Side-chain swaps in an antibody Fv modelled against a TonB family C-terminal domain

The target was a TonB family C-terminal domain from Moraxellaceae.

Target sequence: MAAGYLENFRRHVERIANQYYPSEARRNNIMGDVRLMVVISPDGYVKAIRLLESSGSAILDEAAKQSVRQSAPYGHFDEEMGELSELRIIRTWRYSDKIEVTN

Starting Fv, with heavy (HC) and light (LC) chains each numbered sequentially: VH: QVQLQESGPGLVKPSETLSVTCTVSGGSISPLYRILGWIRQPPGKGLEWIGSIDHDGGTDYNPSLKSRVTISVDTSKNQFSLKLSSVTAADTAVYYCARRELGLLGDGTLVLFDGSFHWGQGTLVTVSS VL: DIQMTQSPSTLSASVGDSVTITCRASQSVYTSLAWYQQKPGKAPKLLIYKASNLHSGVPSRFSGSGSGTEFTLTISSLQPDDFATYYCQQSRSEHLTFGQGTKLEIK

The predicted pose of the binder on its target:
Amino acid sequence: MAAGYLENFRRHVERIANQYYPSEARRNNIMGDVRLMVVISPDGYVKAIRLLESSGSAILDEAAKQSVRQSAPYGHFDEEMGELSELRIIRTWRYSDKIEVTN
Amino acid sequence: QVQLQESGPGLVKPSETLSVTCTVSGGSISPLYRILGWIRQPPGKGLEWIGSIDHDGGTDYNPSLKSRVTISVDTSKNQFSLKLSSVTAADTAVYYCARRELGLLGDGTLVLFDGSFHWGQGTLVTVSS
Amino acid sequence: DIQMTQSPSTLSASVGDSVTITCRASQSVYTSLAWYQQKPGKAPKLLIYKASNLHSGVPSRFSGSGSGTEFTLTISSLQPDDFATYYCQQSRSEHLTFGQGTKLEIK
């Protein structure tokens, strides 16, 4: 139903996150996982970003949220998604030598 | 098959706290795929959204009421509640609880369908001396 | 917040007429717009979702159109059961807002 949209979301956010990797985190070797829920409307507008699991670092937690904001808007829902009024996308931002956004 | 029933005090004195409880039947309120909310309607007037609470416990409140509103869930009783503090006559209204169902995709993504919106019957709360 | 403005506030019509109610949003809500019917003493009932989709069990004489900031609800061939108050509601934001309502009265 939404697989293409969700993969495009993941790829786009991952690319933006890596472009804006926090320099303080890189310098101080701060690593961790941030788990977010991102709520999206049919026109690709971000309705909410909720922190589900903190990395333990405010720098990383905020960076993950910012990668979502900086990637917006995400485009209209695809035709096959016609009945959906909202997506609540749950992903993990893994901060290491690079950033990976996974299920 | 989900059913919602409000219960409230009927009458509240000014400056006190208004409390309304919604009991859910035909489905669990536990951290399942749903969004719970409150809407009110003053007599002879329109509908006003009060706020909501997500499946993950996140709350979102109407900015005009935010300083006075608390929404909470008691999963053991299959209930959720609205508290509105420091009430005045302007808070006299029919209070509706509401629930929207979320679908689950294979990767854990949740989806909302518009047709899943369920309303309770409403309960009148009058604020008077 | 996104403000929703309905017009007219009151509309008088006869059985068999066709009527149109307009809803305007203060900013784009794309298609995240619903229409509700409410009768006295009852909770609102969903008629139209995503601007133009008819909710299950709603007669085909109800239709919705629009996108962005301007939306219409059209009721063709009015029936006695259709005399009620109608509300639009946006859900593009988490802060749901309703129009002020349109009361449809019999002649």
């Amino acid at each position: 139903m939404a697989a293409g949209y969700l993969e495009n979301f993941r790829r786009h956010v991952e690319r933006i996150a890596n472009q804006y990797y926090p320099s303080e985190a890189r310098r101080n070797n701060i690593m961790g996982d941030v788990r977010l829920m991102v709520v999206i409307s049919p026109d690709g507008y971000v309705k909410a970003i909720r922190l589900l699991e903190s990395s333990g670092s405010a720098i990383l937690d905020e960076a993950a949220k910012q990668s979502v904001r900086q990637s917006a808007p995400y485009g209209h829902f695809d035709e096959e998604m016609g009945e959906l009024s909202e997506l609540r996308i749950i992903r993990t931002w893994r901060y290491s030598d690079k950033i990976e956004v996974t299920n | 098959q989900v059913q919602l029933q409000e219960s409230g005090p009927g009458l509240v004195k000014p400056s006190e706290t208004l409390s309304v409880t919604c009991t859910v039947s035909g489905g669990s309120i536990s951290p399942l795929y749903r969004i719970l909310g409150w809407i009110r309607q003053p007599p002879g007037k329109g509908l006003e959204w009060i706020g909501s609470i997500d499946h993950d416990g996140g709350t979102d409140y109407n900015p005009s009421l935010k300083s006075r509103v608390t929404i909470s869930v008691d999963t053991s009783k299959n209930q959720f509640s609205l508290k509105l503090s420091s009430v005045t006559a302007a808070d006299t209204a029919v209070y509706y609880c509401a629930r929207r169902e979320l679908g689950l995709l294979g990767d854990g993504t949740l989806v909302l369908f518009d047709g899943s919106f369920h309303w309770g019957q409403g309960t009148l709360v009058t604020v008077s001396s | 917040d996104i403000q929703m403005t309905q017009s007219p506030s009151t509309l008088s019509a006869s059985v068999g007429d066709s009527v149109t109610i307009t809803c305007r949003a203060s900013q784009s809500v794309y298609t995240s717009l619903a229409w509700y019917q409410q009768k006295p003493g009852k909770a609102p009932k969903l008629l139209i979702y995503k601007a133009s989709n008819l909710h299950s069990g709603v007669p085909s004489r109800f239709s919705g159109s629009g996108s962005g900031t301007e939306f219409t609800l059209t009721i063709s061939s009015l029936q006695p059961d259709d005399f009620a108050t109608y509300y639009c509601q946006q859900s593009r934001s988490e802060h749901l807002t309703f129009g002020q309502g349109t009361k449809l009265e019999i002649k």

All structures and outcomes reported here came from computation, and no affinity was measured.

The first round combined two HC swaps, D to E at position 54 in CDR-H2 and F to L at position 113 in CDR-H3. HC D54 had formed salt bridges with target R50 and R88, while HC F113 had rested against target M1 and L84. Compared with the starting design, the pair was predicted to reduce affinity. HC E54 retained the salt bridges, and HC L113 reached L84 but not M1. Either the longer acid or the smaller hydrophobe could have been responsible, and the starting design remained the incumbent.

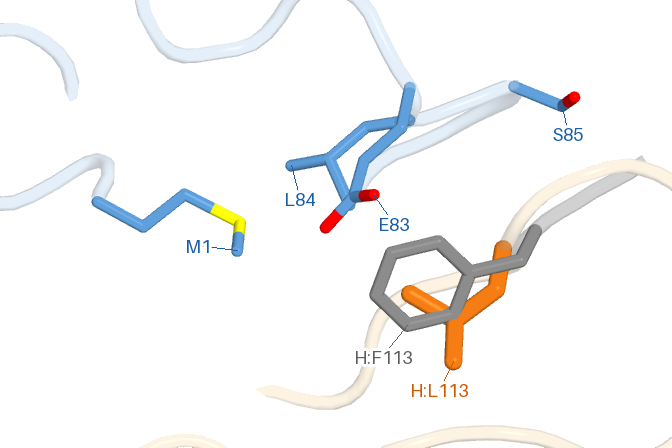
HC F to L at position 113 near target M1, E83, L84 and S85, with the old side chain gray, the new one orange and target residues blue. Throughout, dashed lines are the polar contacts of just the one model drawn; a bond that most other predictions lack is treated as absent in the text.

The second round paired G to D at position 58 of HC with Y to N at position 30 of LC. HC G58, in CDR-H2, had only grazed target R50; LC Y30, in CDR-L1, had lain against target P42, D43 and H76 and hydrogen-bonded to H76. Carrying both swaps, the binder was predicted to bind far worse than the incumbent. HC D58 gained a salt bridge to R50, but LC N30 touched only D43, through packing and a hydrogen bond. Loss of the ring's broad contact was a plausible cause, although replacing a flexible glycine might also have been costly. Neither swap was kept.

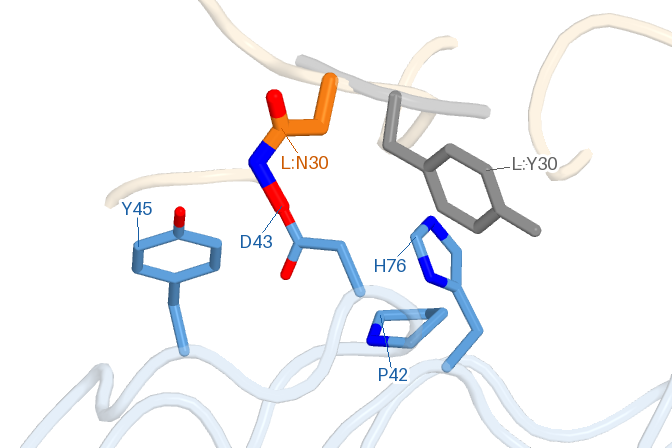
LC Y to N at position 30, with target P42, D43, Y45 and H76.

The third round swapped R to Y at position 92 of LC, in CDR-L3, where the arginine had made a salt bridge with target D43 and leaned on target Y45. The variant was modelled as a far weaker binder than the incumbent and was discarded. LC Y92 merely brushed target Y45, V46 and K47. LC Y30 picked up contact with Y45 but lost P42 and H76, suggesting that the swap both removed a charge pair and unsettled a neighbouring contact.

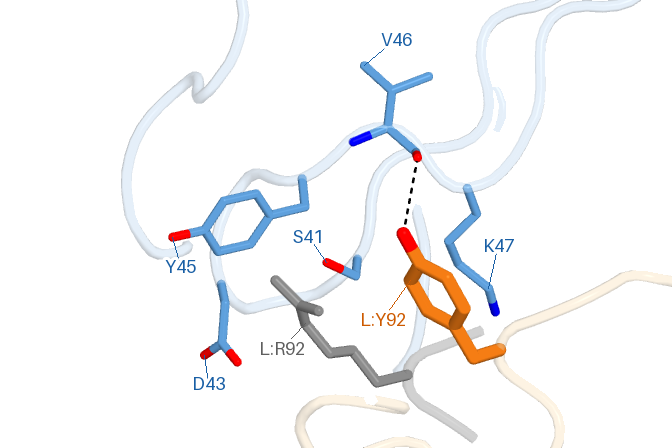
LC R to Y at position 92, with target S41, D43, Y45, V46 and K47.

The fourth round replaced the same LC arginine, the partner of target D43 and Y45, by swapping R to N at position 92. This was a predicted setback for binding, though smaller than with tyrosine, and was not retained. LC N92 scarcely reached target K47, LC Y30 again lost H76, and LC K50 lost its hydrogen bond to the target L84 backbone. Since both a large and a small neutral residue fell short, the site probably depended on arginine's charge and reach.

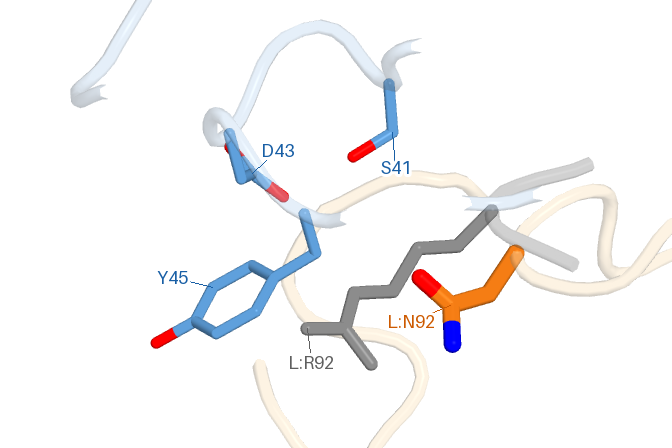
LC R to N at position 92, with target S41, D43 and Y45.

In the fifth round, D to N at position 54 of HC neutralized the acid that had bridged target R50 and R88. The swap was predicted to roughly preserve affinity, so the incumbent stood. HC N54 hydrogen-bonded to R88 and HC D60 formed a salt bridge with R50, while HC I35 and L110 lost their packing on R88. The second aspartate may have compensated, making a charge at HC position 54 dispensable.

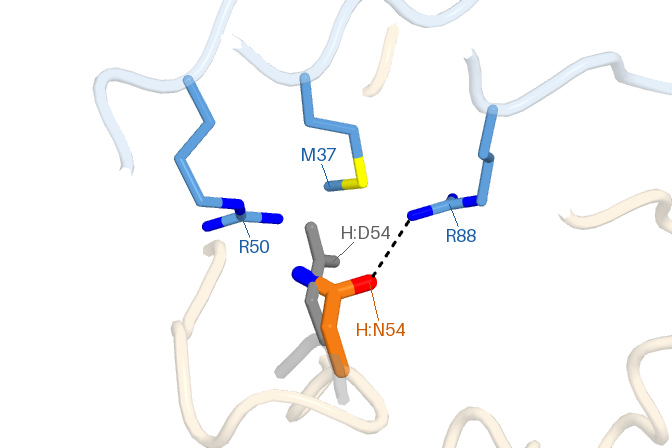
HC D to N at position 54, with target M37, R50 and R88.

The sixth round joined L to Y at position 112 of HC with Y to F at position 30 of LC. HC L112, in CDR-H3, had made backbone hydrogen bonds with target S85 and E86 and packed against E86; LC Y30 had covered target P42, D43 and H76. With these swaps, the binder was expected to bind much like the incumbent, which stayed in place. HC Y112 kept the backbone pairing and lay along both target residues, and LC F30 kept its packing without the hydrogen bond to H76. HC R100 gained a salt bridge to E86, while LC E94 lost one to target R50. The preserved backbone bonds and ring contacts probably explained the tolerance, although opposing effects could have cancelled.

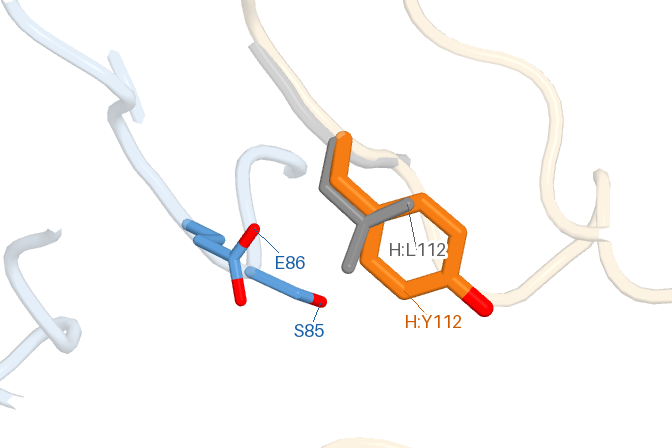
HC L to Y at position 112, with target S85 and E86.

The seventh round swapped F to R at position 113 of HC, replacing the ring that had touched target M1 and L84. The variant was predicted to bind more tightly and became the incumbent. HC R113 packed on L84 alone, as leucine had in the first round, so the contacts did not explain the gain. A positive charge may have suited the acidic surroundings of target E83, but no salt bridge appeared. The M1 contact was evidently not essential in the model.

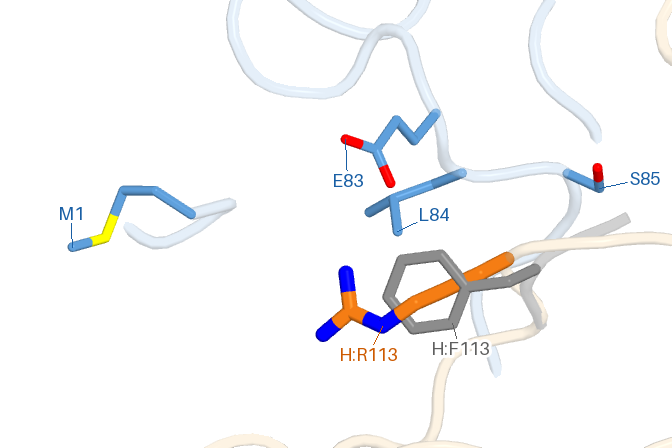
HC F to R at position 113, with target M1, E83, L84 and S85.

The eighth round swapped L to K at position 112 of HC, where leucine had paired with the backbone of target S85 and E86 and lain against both. Introduced into the new incumbent, lysine was a large predicted setback and was dropped. The complex could not be modelled reliably, leaving no new contacts to interpret. Given the earlier tolerance of tyrosine, the position may have needed a bulky, uncharged side chain, despite the nearby acid.

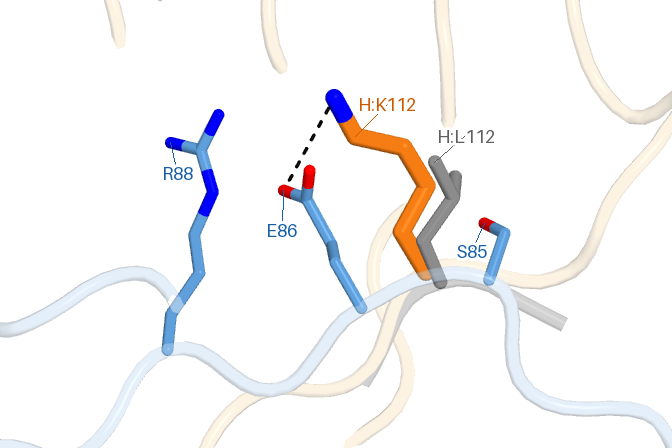
HC L to K at position 112, with target S85, E86 and R88.

In the ninth round, D to M at position 107 of HC replaced a CDR-H3 acid that had formed a salt bridge with target R91. Relative to the incumbent, the swap was predicted to enhance affinity, and it was carried forward with HC R113. HC M107 made a backbone hydrogen bond to R91, and adjacent HC G108 gained backbone bonds to target I90 and R91. LC K50 also came to rest on target L84. Giving up the charge pair apparently let the loop extend its pairing along the target strand.

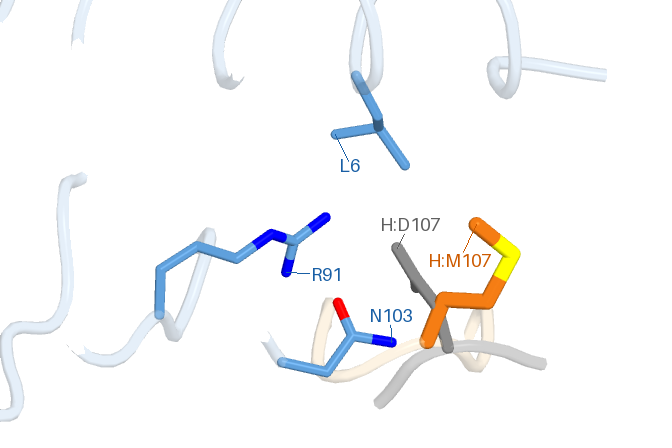
HC D to M at position 107, with target L6, R91 and N103.

The tenth round swapped E to M at position 94 of LC. In the incumbent, this CDR-L3 glutamate had packed on target K47 and A48, close to the like charge of target E86. Carrying methionine, the binder was predicted to bind about as well as before, and the swap was not adopted in this round. LC M94 kept the packing without the charge conflict. HC L112 and D114 gained backbone bonds to target S85 and E83, respectively, and LC R92 packed on target D43, while LC K50 left L84. Any repulsion relieved was presumably minor or offset.

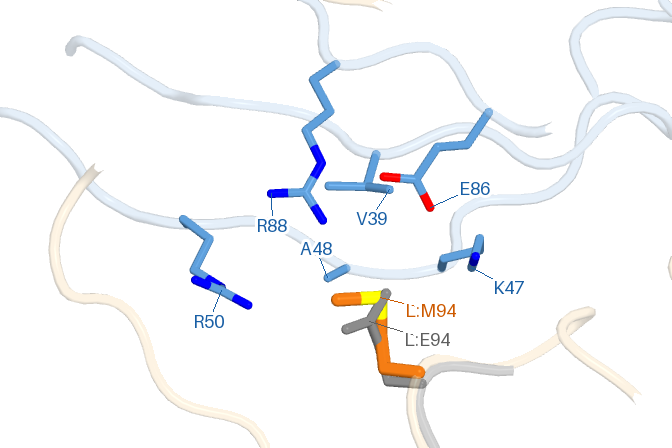
LC E to M at position 94, with target V39, K47, A48, R50, E86 and R88.

The eleventh round combined D to L at position 114 of HC with Y to F at position 30 of LC. HC D114, in CDR-H3, had been in only marginal contact with target S85, and LC Y30 had packed on target P42, D43 and H76. The double variant was modelled as weaker than the incumbent and was set aside. HC L114 bonded backbone to backbone with target E83 and packed along E83, L84 and S85, HC L112 gained a bond to S85, and LC F30 held the tyrosine's contacts. LC K50 lost its packing and hydrogen bond at L84. These contacts gave no clear explanation, and neither swap was isolated.

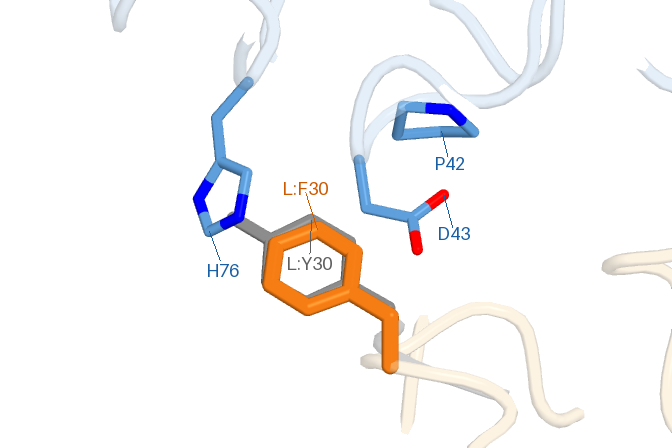
LC Y to F at position 30, with target P42, D43 and H76.

The twelfth round brought together D to Y at position 114 of HC and E to M at position 94 of LC. The aspartate had hardly touched target S85, and the glutamate had rested on target K47 and A48 near E86. Together the swaps were a predicted improvement for binding, and both entered the incumbent. HC Y114 paired with the target E83 backbone and covered E83, L84 and S85, while LC M94 maintained the earlier packing. HC L112 again gained its bond to S85, and LC K50 again lost L84. Because LC M94 alone had been neutral, HC Y114 was the likelier source of the gain, perhaps through its broad ring. Leucine had made the same contacts, however, so the contrast with the previous round could also have involved the accompanying LC swaps.

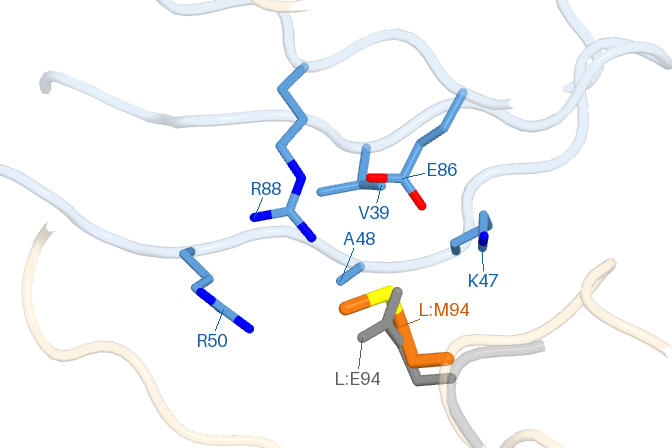
LC E to M at position 94, with target V39, K47, A48, R50, E86 and R88.

The thirteenth round swapped L to W at position 102 of HC, a CDR-H3 site that had packed against target R88. Tryptophan was predicted to lower affinity relative to the incumbent and was not kept. HC W102 still touched R88, and LC Y49 gained packing on target E83. However, HC I35 lost R88, HC D60 lost its salt bridge to target R50, and LC Y30 lost its hydrogen bond to target H76. The larger ring probably crowded the residues around the two target arginines.

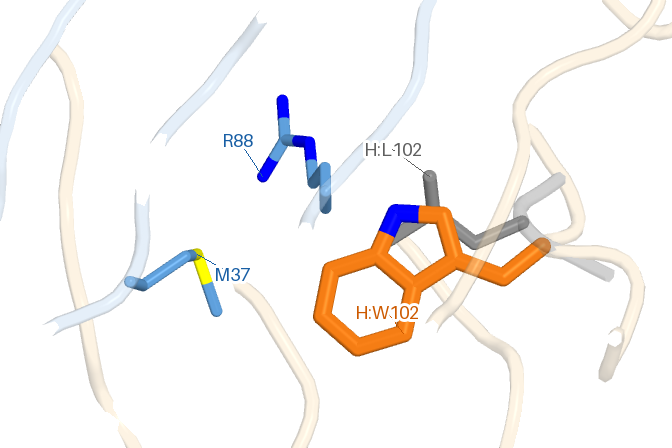
HC L to W at position 102, with target M37 and R88.

The fourteenth round swapped T to V at position 59 of HC, in CDR-H2, where threonine had only skimmed target R50. With valine, the binder was expected to bind like the incumbent, which was retained. HC V59 was equally peripheral, so exchanging a hydroxyl for a methyl group probably mattered little. The LC Y30 hydrogen bond to target H76 disappeared without evident cost.

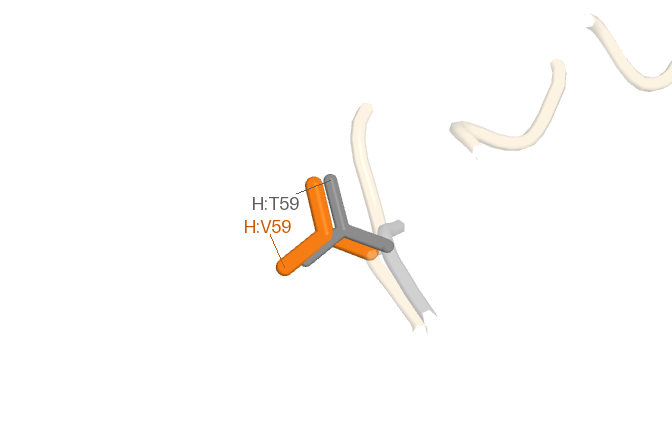
HC T to V at position 59, with no target residue near enough to be drawn.

The fifteenth round swapped D to S at position 56 of HC, a CDR-H2 residue then in slight contact with target R50 and L52. Variant and incumbent were predicted to bind about equally, and the incumbent was unchanged. HC S56 remained at the fringe, and LC Y30 again lost its hydrogen bond to H76. The aspartate had formed no salt bridge, which likely explained why its charge could be spared.

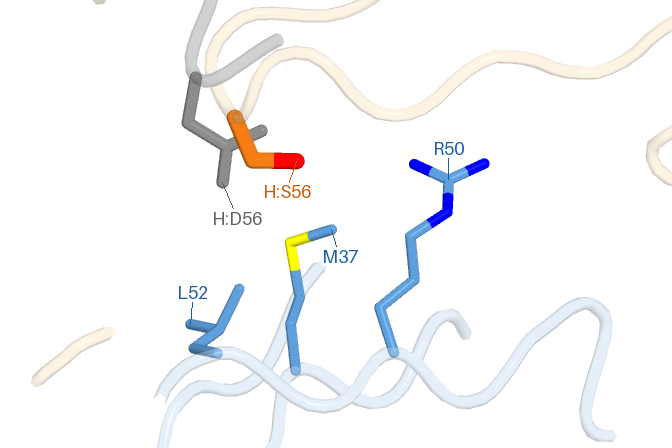
HC D to S at position 56, with target M37, R50 and L52.

The best design overall came from the twelfth round and carried HC M107, R113 and Y114 with LC M94. Its interface was modelled with confidence, and it was predicted to bind far better than the starting Fv.

Final sequence: VH: QVQLQESGPGLVKPSETLSVTCTVSGGSISPLYRILGWIRQPPGKGLEWIGSIDHDGGTDYNPSLKSRVTISVDTSKNQFSLKLSSVTAADTAVYYCARRELGLLGMGTLVLRYGSFHWGQGTLVTVSS VL: DIQMTQSPSTLSASVGDSVTITCRASQSVYTSLAWYQQKPGKAPKLLIYKASNLHSGVPSRFSGSGSGTEFTLTISSLQPDDFATYYCQQSRSMHLTFGQGTKLEIK

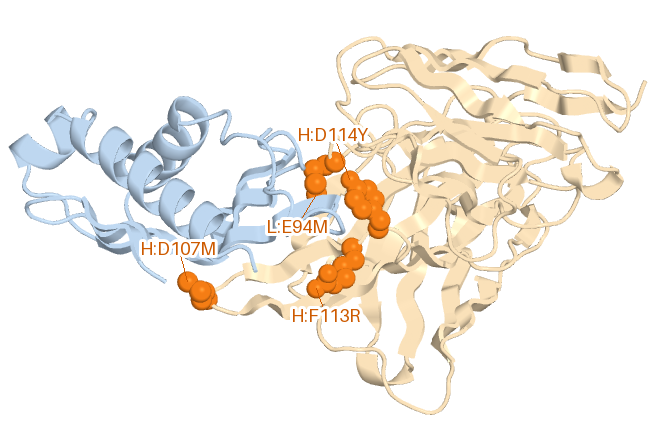
The final complex, with the target pale blue, the binder pale orange and side chains that differ from the start shown as orange spheres.

Taken together, the predictions favored a CDR-H3 that paired its backbone with the target from E83 to R91, through HC positions 107, 108, 110, 112 and 114. Along this stretch they favored methionine over aspartate at HC 107, a bulky uncharged residue at HC 112, arginine at HC 113 and probably tyrosine at HC 114. HC T109 and V111 added packing on target L6 and L84. On LC, the models favored arginine at position 92 opposite target D43 and, less firmly, an aromatic ring at position 30 against target P42, D43 and H76. Target R50 and R88 were met by HC D54, with HC D60 also engaging R50, although asparagine was tolerated at HC 54. LC 94 accepted glutamate or methionine, and HC 56 and 59 tolerated the modest swaps tried. The predictions argued against lysine at HC 112, tryptophan at HC 102, and tyrosine or asparagine at LC 92.